# Designing a minibinder against hemerythrin

The target is hemerythrin from Comamonadaceae.

Target sequence: MTRLQWSAALSLDMPAIDDGHQRLVELLDLAHEARDTSLVDRWRDLFTHTALIFEREDRWMNATRFSSGPVHSTQHKVVLQVMSEGLAAGEAGDLATVRQMAGELGQWFANHSQSMDAALALHLRKTGYDPATGVLSMPDDIALAAQGRASPQA

Starting minibinder: MSSSSETEEERRRRRRRLSPARRELFRMVIRMLIEAPDDSGPDDYEKATEIWQKLLEKFRKFRERMKQQ

The two are predicted to dock like this:
Amino acid sequence: MTRLQWSAALSLDMPAIDDGHQRLVELLDLAHEARDTSLVDRWRDLFTHTALIFEREDRWMNATRFSSGPVHSTQHKVVLQVMSEGLAAGEAGDLATVRQMAGELGQWFANHSQSMDAALALHLRKTGYDPATGVLSMPDDIALAAQGRASPQA
Amino acid sequence: MSSSSETEEERRRRRRRLSPARRELFRMVIRMLIEAPDDSGPDDYEKATEIWQKLLEKFRKFRERMKQQ
């Protein structure tokens, strides 16, 4: 099992997504290298950041009515639930669970980012959504497309 | 769950009992997330919802089993 490392292959060429993803990989590495005395704190940092980037992505999918948003957001909810269970286990002294979770979170994240997040990045580009401002460049077309209706005037 | 007077040995014993089961559940959940169908249409959305409801039920059953131990 190879530890996840940040590289150009993970970039989705969208700074709003890439910055959060790169920080997640950095925090994951810190958890991997953490001593037993700091592991729970590093996992909490990772959990907090992961929750933040998931909340942002969920917000973007909602604002643009991304058709895959419900499936994507459900993965976010399940992962956060698992991570919160790991945090509780670590706080109770079960460090082995936290270390296994760090390895498996990396596997999930590599797969999820290259599939669902890549689709999200493509969708945000097509709709002209600016994550920094929340502004859509073609709001009428996005609203119709997000509702599953085609617009011939796109 | 023990009170605040729980000994260190009692905490270690509880951890030994719960840790393997929790790790097995987590591994299974992560595998299911990785293997879940990609979004490719309306049928995939309904399939994903069914998968997530099954996962939530597994969490509920796991918690119930832990309360009985």
């Amino acid at each position: 099992m190879t530890r996840l490392q940040w590289s150009a292959a993970l970039s989705l060429d969208m700074p709003a997504i890439d910055d959060g993803h790169q920080r997640l990989v950095e925090l994951l590495d810190l958890a991997h290298e953490a001593r037993d005395t700091s592991l729970v704190d590093r996992w909490r940092d990772l959990f907090t950041h992961t929750a933040l980037i998931f909340e942002r992505e969920d917000r973007w999918m909602n604002a643009t009515r991304f058709s895959s948003g419900p499936v994507h957001s459900t993965q976010h909810k399940v992962v956060l639930q698992v991570m919160s269970e790991g945090l509780a286990a670590g706080e109770a002294g079960d460090l082995a669970t936290v270390r296994q979770m760090a390895g498996e979170l990396g596997q999930w994240f590599a797969n999820h980012s290259q599939s669902m997040d890549a689709a999200l990045a493509l969708h945000l580009r097509k709709t002209g959504y600016d994550p920094a401002t929340g502004v859509l460049s073609m709001p009428d077309d996005i609203a119709l497309a997000a509702q599953g209706r085609a617009s011939p005037q796109a | 769950m023990s009170s605040s007077s729980e000994t260190e040995e009692e905490r270690r014993r509880r951890r030994r009992r719960l840790s393997p089961a929790r790790r097995e559940l987590f591994r299974m959940v992560i595998r299911m997330l990785i293997e879940a169908p990609d979004d490719s249409g309306p049928d995939d959305y309904e399939k994903a919802t069914e998968i997530w409801q099954k996962l939530l039920e597994k969490f509920r059953k796991f918690r119930e089993r832990m309360k009985q131990q």

Every structure and every shift in binding described here comes from computation, not experiment.

## I30F+A48R+F59I

Where does I30F+A48R+F59I stand against the starting binder? Ahead in predicted binding, so it becomes the working design, the basis for further changes.

On the binder's first helix, I30 touches the target's E104 and W108, while the larger F30 also reaches V82, M101 and L105. On the second helix, R48 and I59 only graze the target. Better filling of a hydrophobic patch may explain the gain, though the three changes arrive together.

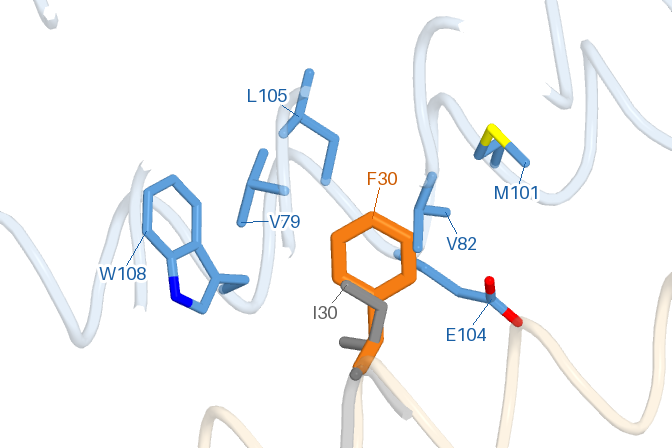
I30F beside target V82, M101, L105 and W108, with the old side chain gray, the new one orange and target residues blue. The close-ups each come from a single predicted structure, whose polar contacts are dashed; the description keeps to bonds found in a majority of the models.

## F30Y+L33G+I59T

What happens to binding with F30Y+L33G+I59T? It likely drops sharply, and the working design stays.

No reliable bound structure emerges. Tyrosine brings a hydroxyl to a largely nonpolar patch, and glycine removes the side chain resting on target Q75, V78 and W108. Either could hurt, as could T59.

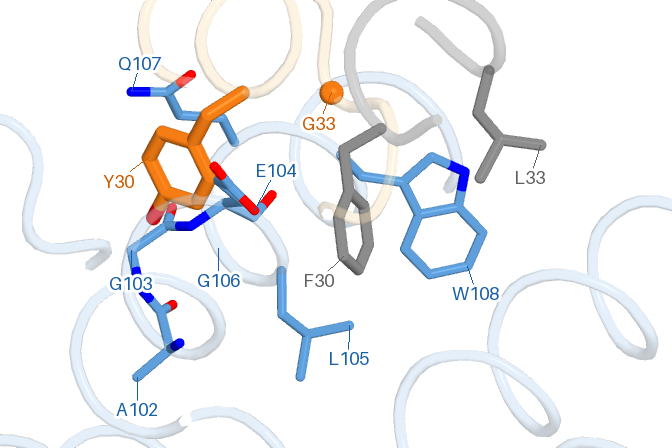
F30Y and L33G laid onto the earlier design's pose, near target E104, L105 and W108.

## T49I

Does T49I strengthen, weaken or preserve binding? It strengthens it, by this estimate, and is carried forward.

T49, on the binder's second helix, has no lasting contact, whereas isoleucine settles against target P70 and V71. Swapping a hydroxyl for more hydrocarbon probably suits these nonpolar neighbors.

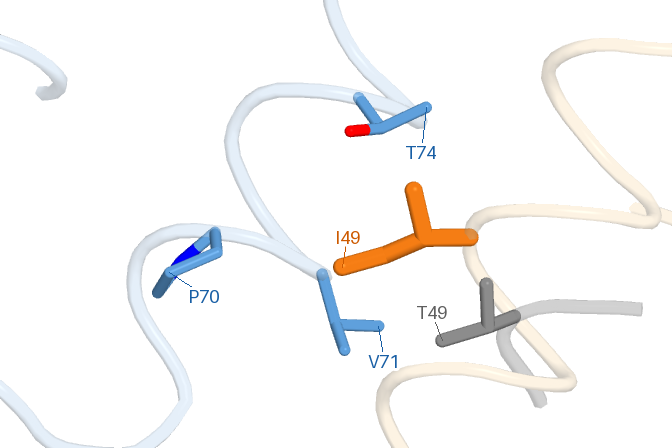
T49I with target P70, V71 and T74.

## L33I

Is binding preserved with L33I? No, it is predicted to fall, so L33 stays.

Isoleucine still touches target Q75 and W108 but loses V78, and the binder's R22 loses its salt bridge to target D94. These side chains are isomers, so shape probably matters here as well as hydrophobicity.

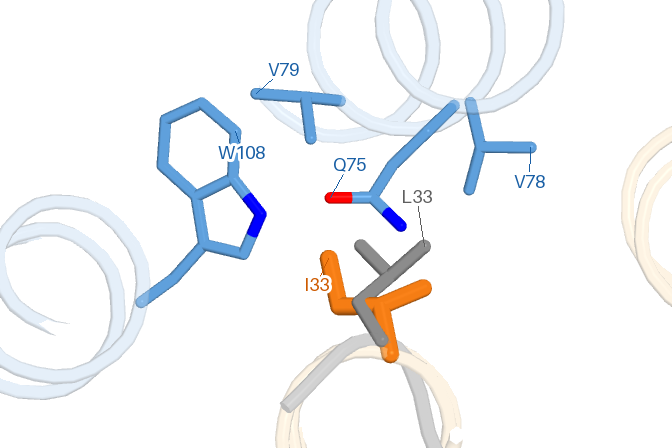
L33I with target Q75, V78, V79 and W108.

## R27V+Y45A

Is R27V+Y45A likely to hurt the interaction? Yes, the prediction is far worse, and the pair is dropped.

The binder's R27 forms a salt bridge with target E104 and a hydrogen bond with Q100, neither possible for a valine side chain. Alanine removes the ring lying against target S68 and V71. The variant's placement is too uncertain to trace new contacts.

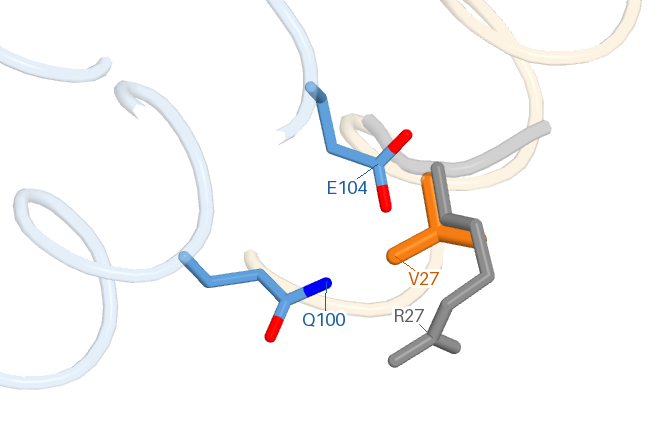
R27V with target Q100 and E104.

## R23Q+Y45D

Does R23Q+Y45D retain, exceed or fall short of the working design's binding? It is predicted to exceed it, and both changes are kept.

Like arginine, Q23 touches target T97 and Q100 and keeps a backbone hydrogen bond with Q100. D45 holds on to target V71 but gives up S68, while the binder's W52 gains target M116. These small shifts don't clearly explain the improvement.

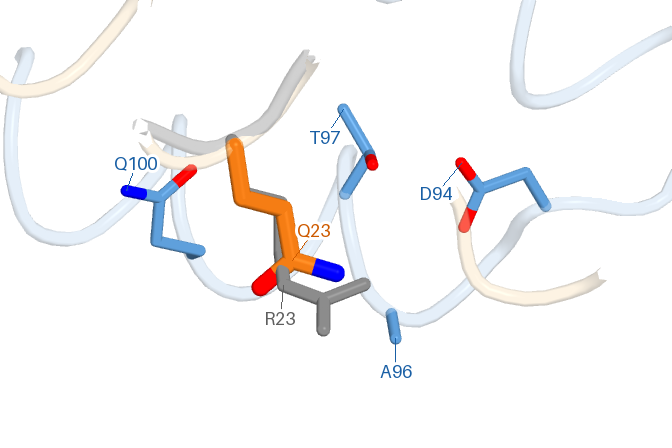
R23Q with target D94, A96, T97 and Q100.

## R27S+I34W

How does R27S+I34W compare with the working design? It trails in predicted binding and is set aside.

S27 hydrogen-bonds to target E104 but cannot form arginine's salt bridge. W34 meets the same target residues as isoleucine: Q107, W108 and N111. The lost charge pair is a plausible cause, though tryptophan's bulk could contribute.

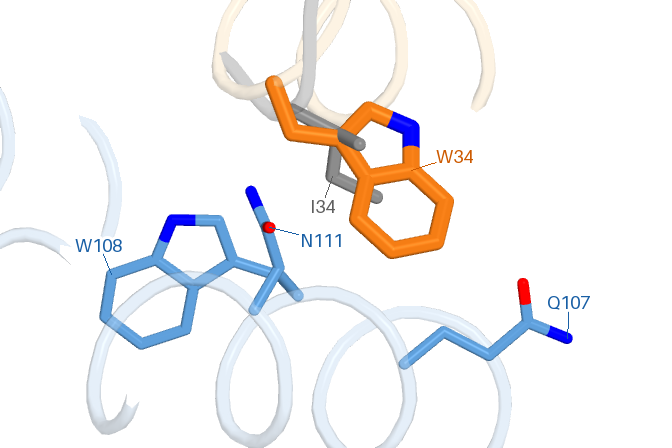
I34W with target Q107, W108 and N111.

## D38E

What does D38E do to binding? It likely stays put, and D38 remains.

At this end of the binder's first helix, neither acid makes steady contact with the target, so an extra methylene probably has little to act on.

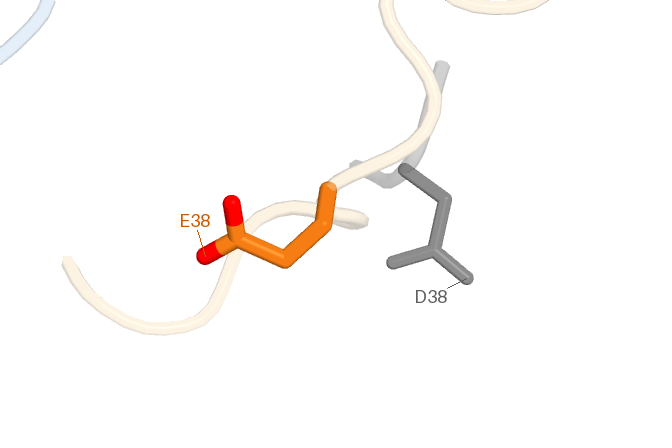
D38E, with no target residue close enough to draw.

## R48H+R63L

What is the best estimate for R48H+R63L? Weaker binding, so both arginines stay.

H48 still touches target V71. L63 lies against target E85 but forfeits the salt bridge, and the binder's W52 loses target V71, Q75 and M116. Either loss might account for the decline.

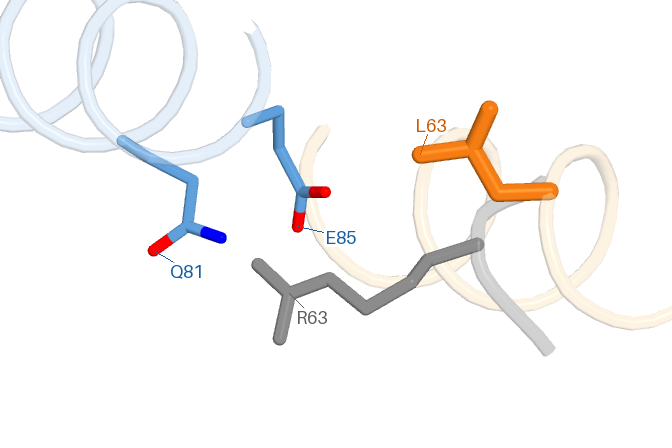
R63L with target Q81 and E85.

## Q23N+W52Y

Does binding hold up with Q23N+W52Y? Yes, it is essentially preserved in the prediction, and the working design stands.

N23 hydrogen-bonds to target T97 and Q100. Y52 keeps tryptophan's contacts with target V71, T74 and Q75, trading M116 for a hydrogen bond to Q75. Both changes are conservative, and their gains and losses may cancel.

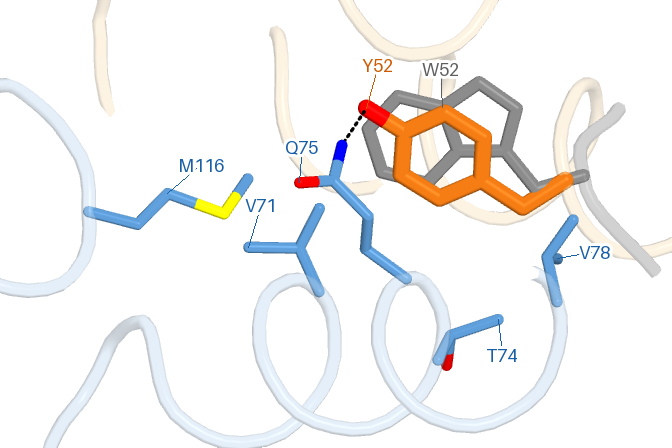
W52Y with target V71, T74, Q75 and M116.

## D45Y+I59H

Should we expect D45Y+I59H to hurt? Yes, it likely hurts a great deal, and neither change is kept.

Y45 adds target P70 to its V71 contact. The binder's I59 by now rests on target Q81 and E85, but the more polar histidine keeps only E85. Binder W52 and L56 also lose contacts, so the second helix may sit less well.

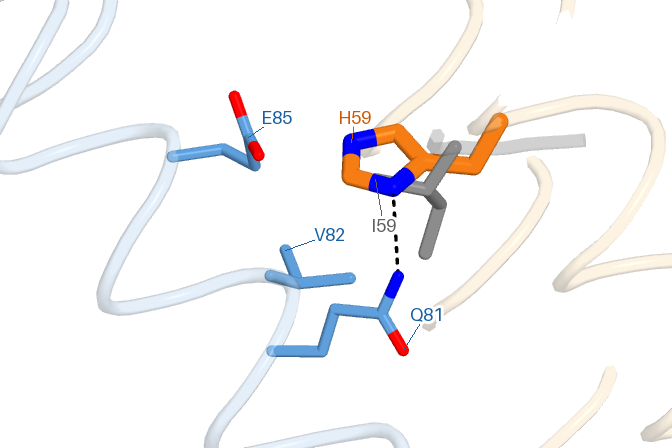
I59H with target Q81, V82 and E85.

## R27M+L33V+R48F

Does R27M+L33V+R48F match, beat or trail the working design? Its predicted binding falls far short, and it is discarded.

There is no dependable docking to inspect. Methionine cannot pair with the charge of target E104, valine has less reach than leucine toward V78, and phenylalanine replaces a charged group beside V71. Their effects can't be separated.

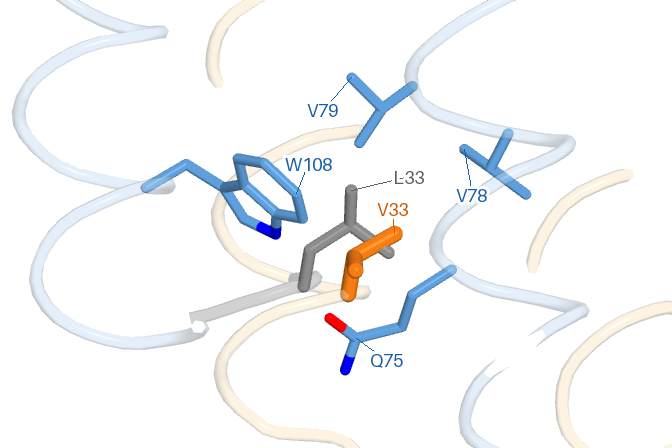
L33V with target Q75, V78, V79 and W108.

## R17L+F30V

Where does R17L+F30V land relative to the working design? Behind it in the prediction, so it goes no further.

Binder position 17 makes no lasting target contact with either side chain. V30 keeps only target E104, losing the ring's hold on V82, M101, L105 and W108. Uncovering that patch is the likelier cause.

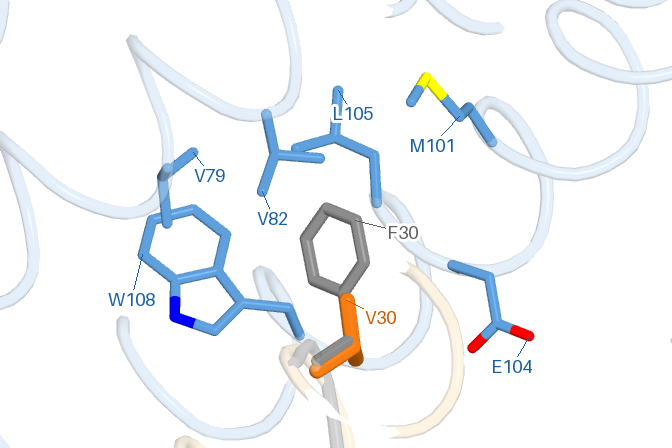
F30V with target V82, M101, E104, L105 and W108.

## F26V+R27I+F30D

What becomes of binding with F26V+R27I+F30D? It likely plunges, leaving the working design unchanged.

The modelled complex is unreliable, but the chemistry suggests why. The binder loses both rings covering target V82 and M101, along with its salt bridge to E104. Aspartate also brings a negative charge near that glutamate.

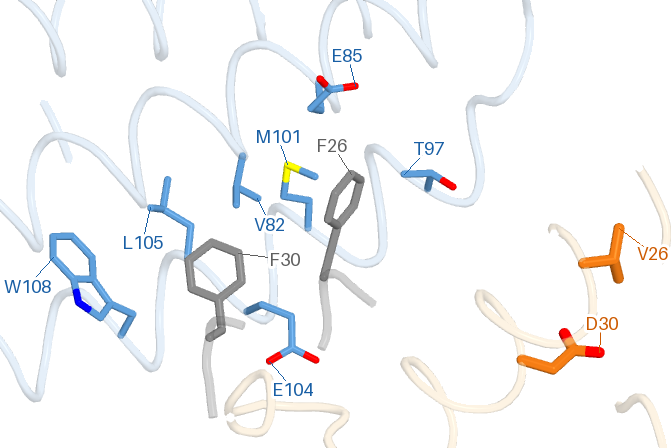
F30D and F26V laid onto the earlier design's pose, near target V82, M101, E104 and W108.

## Q23R+F26Y+R48I

Is Q23R+F26Y+R48I estimated to strengthen, weaken or preserve binding? To weaken it, so it is not adopted.

R23 gains a salt bridge to target D94, Y26 keeps phenylalanine's neighbors, and I48 only brushes target V71. Burying tyrosine's hydroxyl may be costly, but the contacts don't settle it. An added salt bridge is no guarantee of a better design.

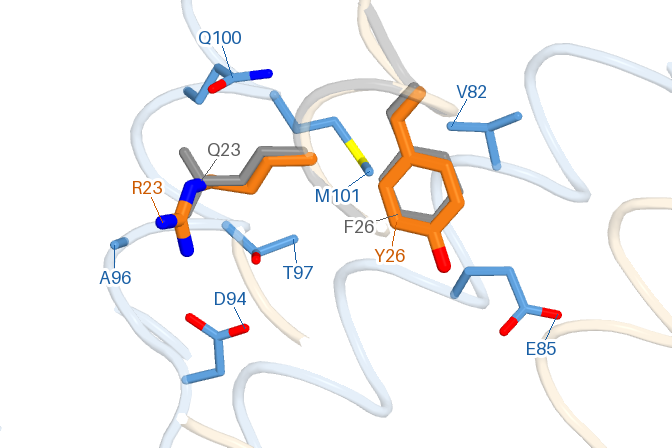
F26Y and Q23R with target V82, E85, D94, T97 and M101.

## D45L

Is binding maintained with D45L? No, it is predicted to be greatly reduced, and D45 stays.

Both side chains touch target V71, which might seem to favor leucine. Yet binder I49 loses target T74, and binder W52 loses M116. Aspartate may help position the second helix, though its direct contact doesn't explain so large an effect.

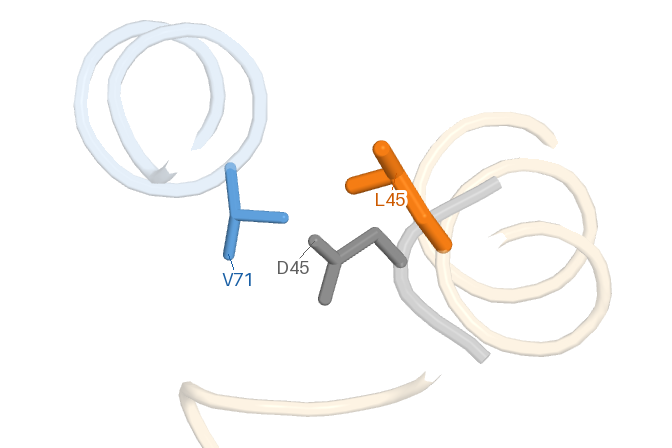
D45L with target V71.

## L33F+D45Y+L56Q

Is L33F+D45Y+L56Q likely to harm the interaction? Yes, severely by this prediction, and all three are dropped.

The binder has no convincing placement. Phenylalanine may crowd the space by target V78 and W108, D45 is gone, and glutamine makes the contact with target K77, V78 and Q81 more polar.

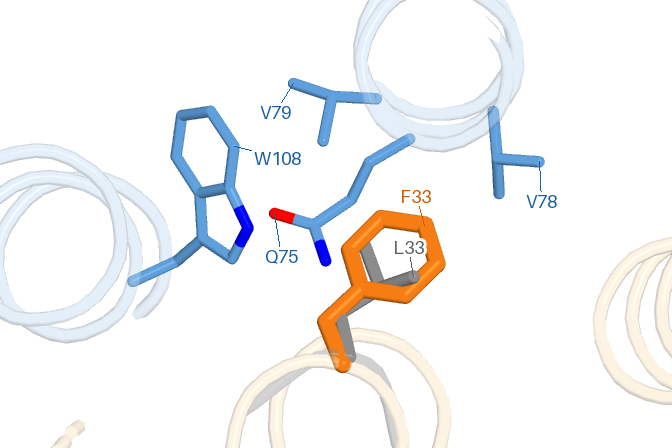
L33F with target Q75, V78, V79 and W108.

## D45E+R63Y

Does D45E+R63Y keep, surpass or fall below the working design's binding? It is computed to fall far below, and is left behind.

E45 retains the charge and adds target P70, but binder I49 slips off target V71 and T74. Y63 touches target E85 without arginine's salt bridge. The longer acid and the lost charge pair are both suspects.

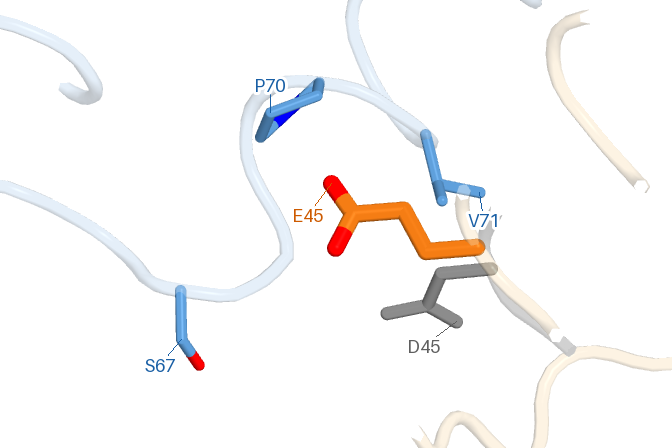
D45E with target S67, P70 and V71.

## P37N+W52G

Where does P37N+W52G stand against the working design? Ahead in predicted binding, and both changes are kept.

The binder's P37 has no steady contact, while N37 hydrogen-bonds to target Q75 and N111 and touches M116. Neighboring binder D38 now bonds to N111 too. G52 gives up tryptophan's broad contact, only skimming target T74 and V78. The new polar bonds may outweigh that loss, or removing the ring may make room for them.

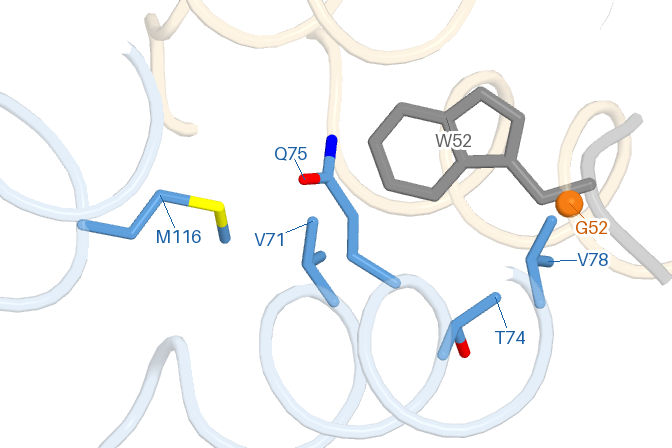
W52G with target V71, T74, Q75, V78 and M116.

## The resulting design

The best design carries R23Q+I30F+P37N+Y45D+A48R+T49I+W52G+F59I. It is predicted to bind far better than the start, with a confidently modelled interface.

Final sequence: MSSSSETEEERRRRRRRLSPARQELFRMVFRMLIEANDDSGPDDDEKRIEIGQKLLEKIRKFRERMKQQ

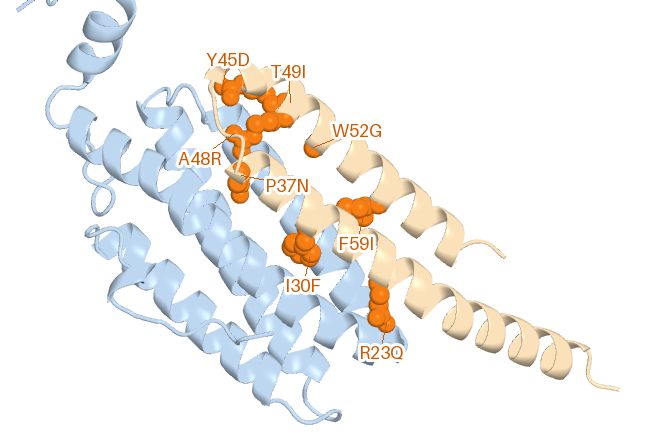
The final complex, with the target pale blue, the binder pale orange and side chains that differ from the start as orange spheres.

## What this target wants from a binder

The predictions favor a hydrophobic core on the binder's first helix: F26 and F30 over the target patch formed by V82, M101, L105 and W108, with L33 against V78 and W108 and I34 beside W108. On the second helix they favor isoleucine at 49, against target P70 and V71, while nonpolar L56 and I59 cover the stretch from K77 to E85.

Around this core, the favored designs pair binder R22, R27 and R63 with target D94, E104 and E85. They have a neutral amide at 23 and the short aspartate at 45. Asparagine at 37, bonded to target Q75 and N111, is favored together with glycine at 52, though neither is tested alone.

The clearest things to avoid are isoleucine at 33 and leucine at 45, each predicted to weaken binding on its own. Designs that replace the ring at 26 or 30, swap D45 or remove the arginine at 27 or 63 also fare worse, although that evidence comes mostly from combined changes.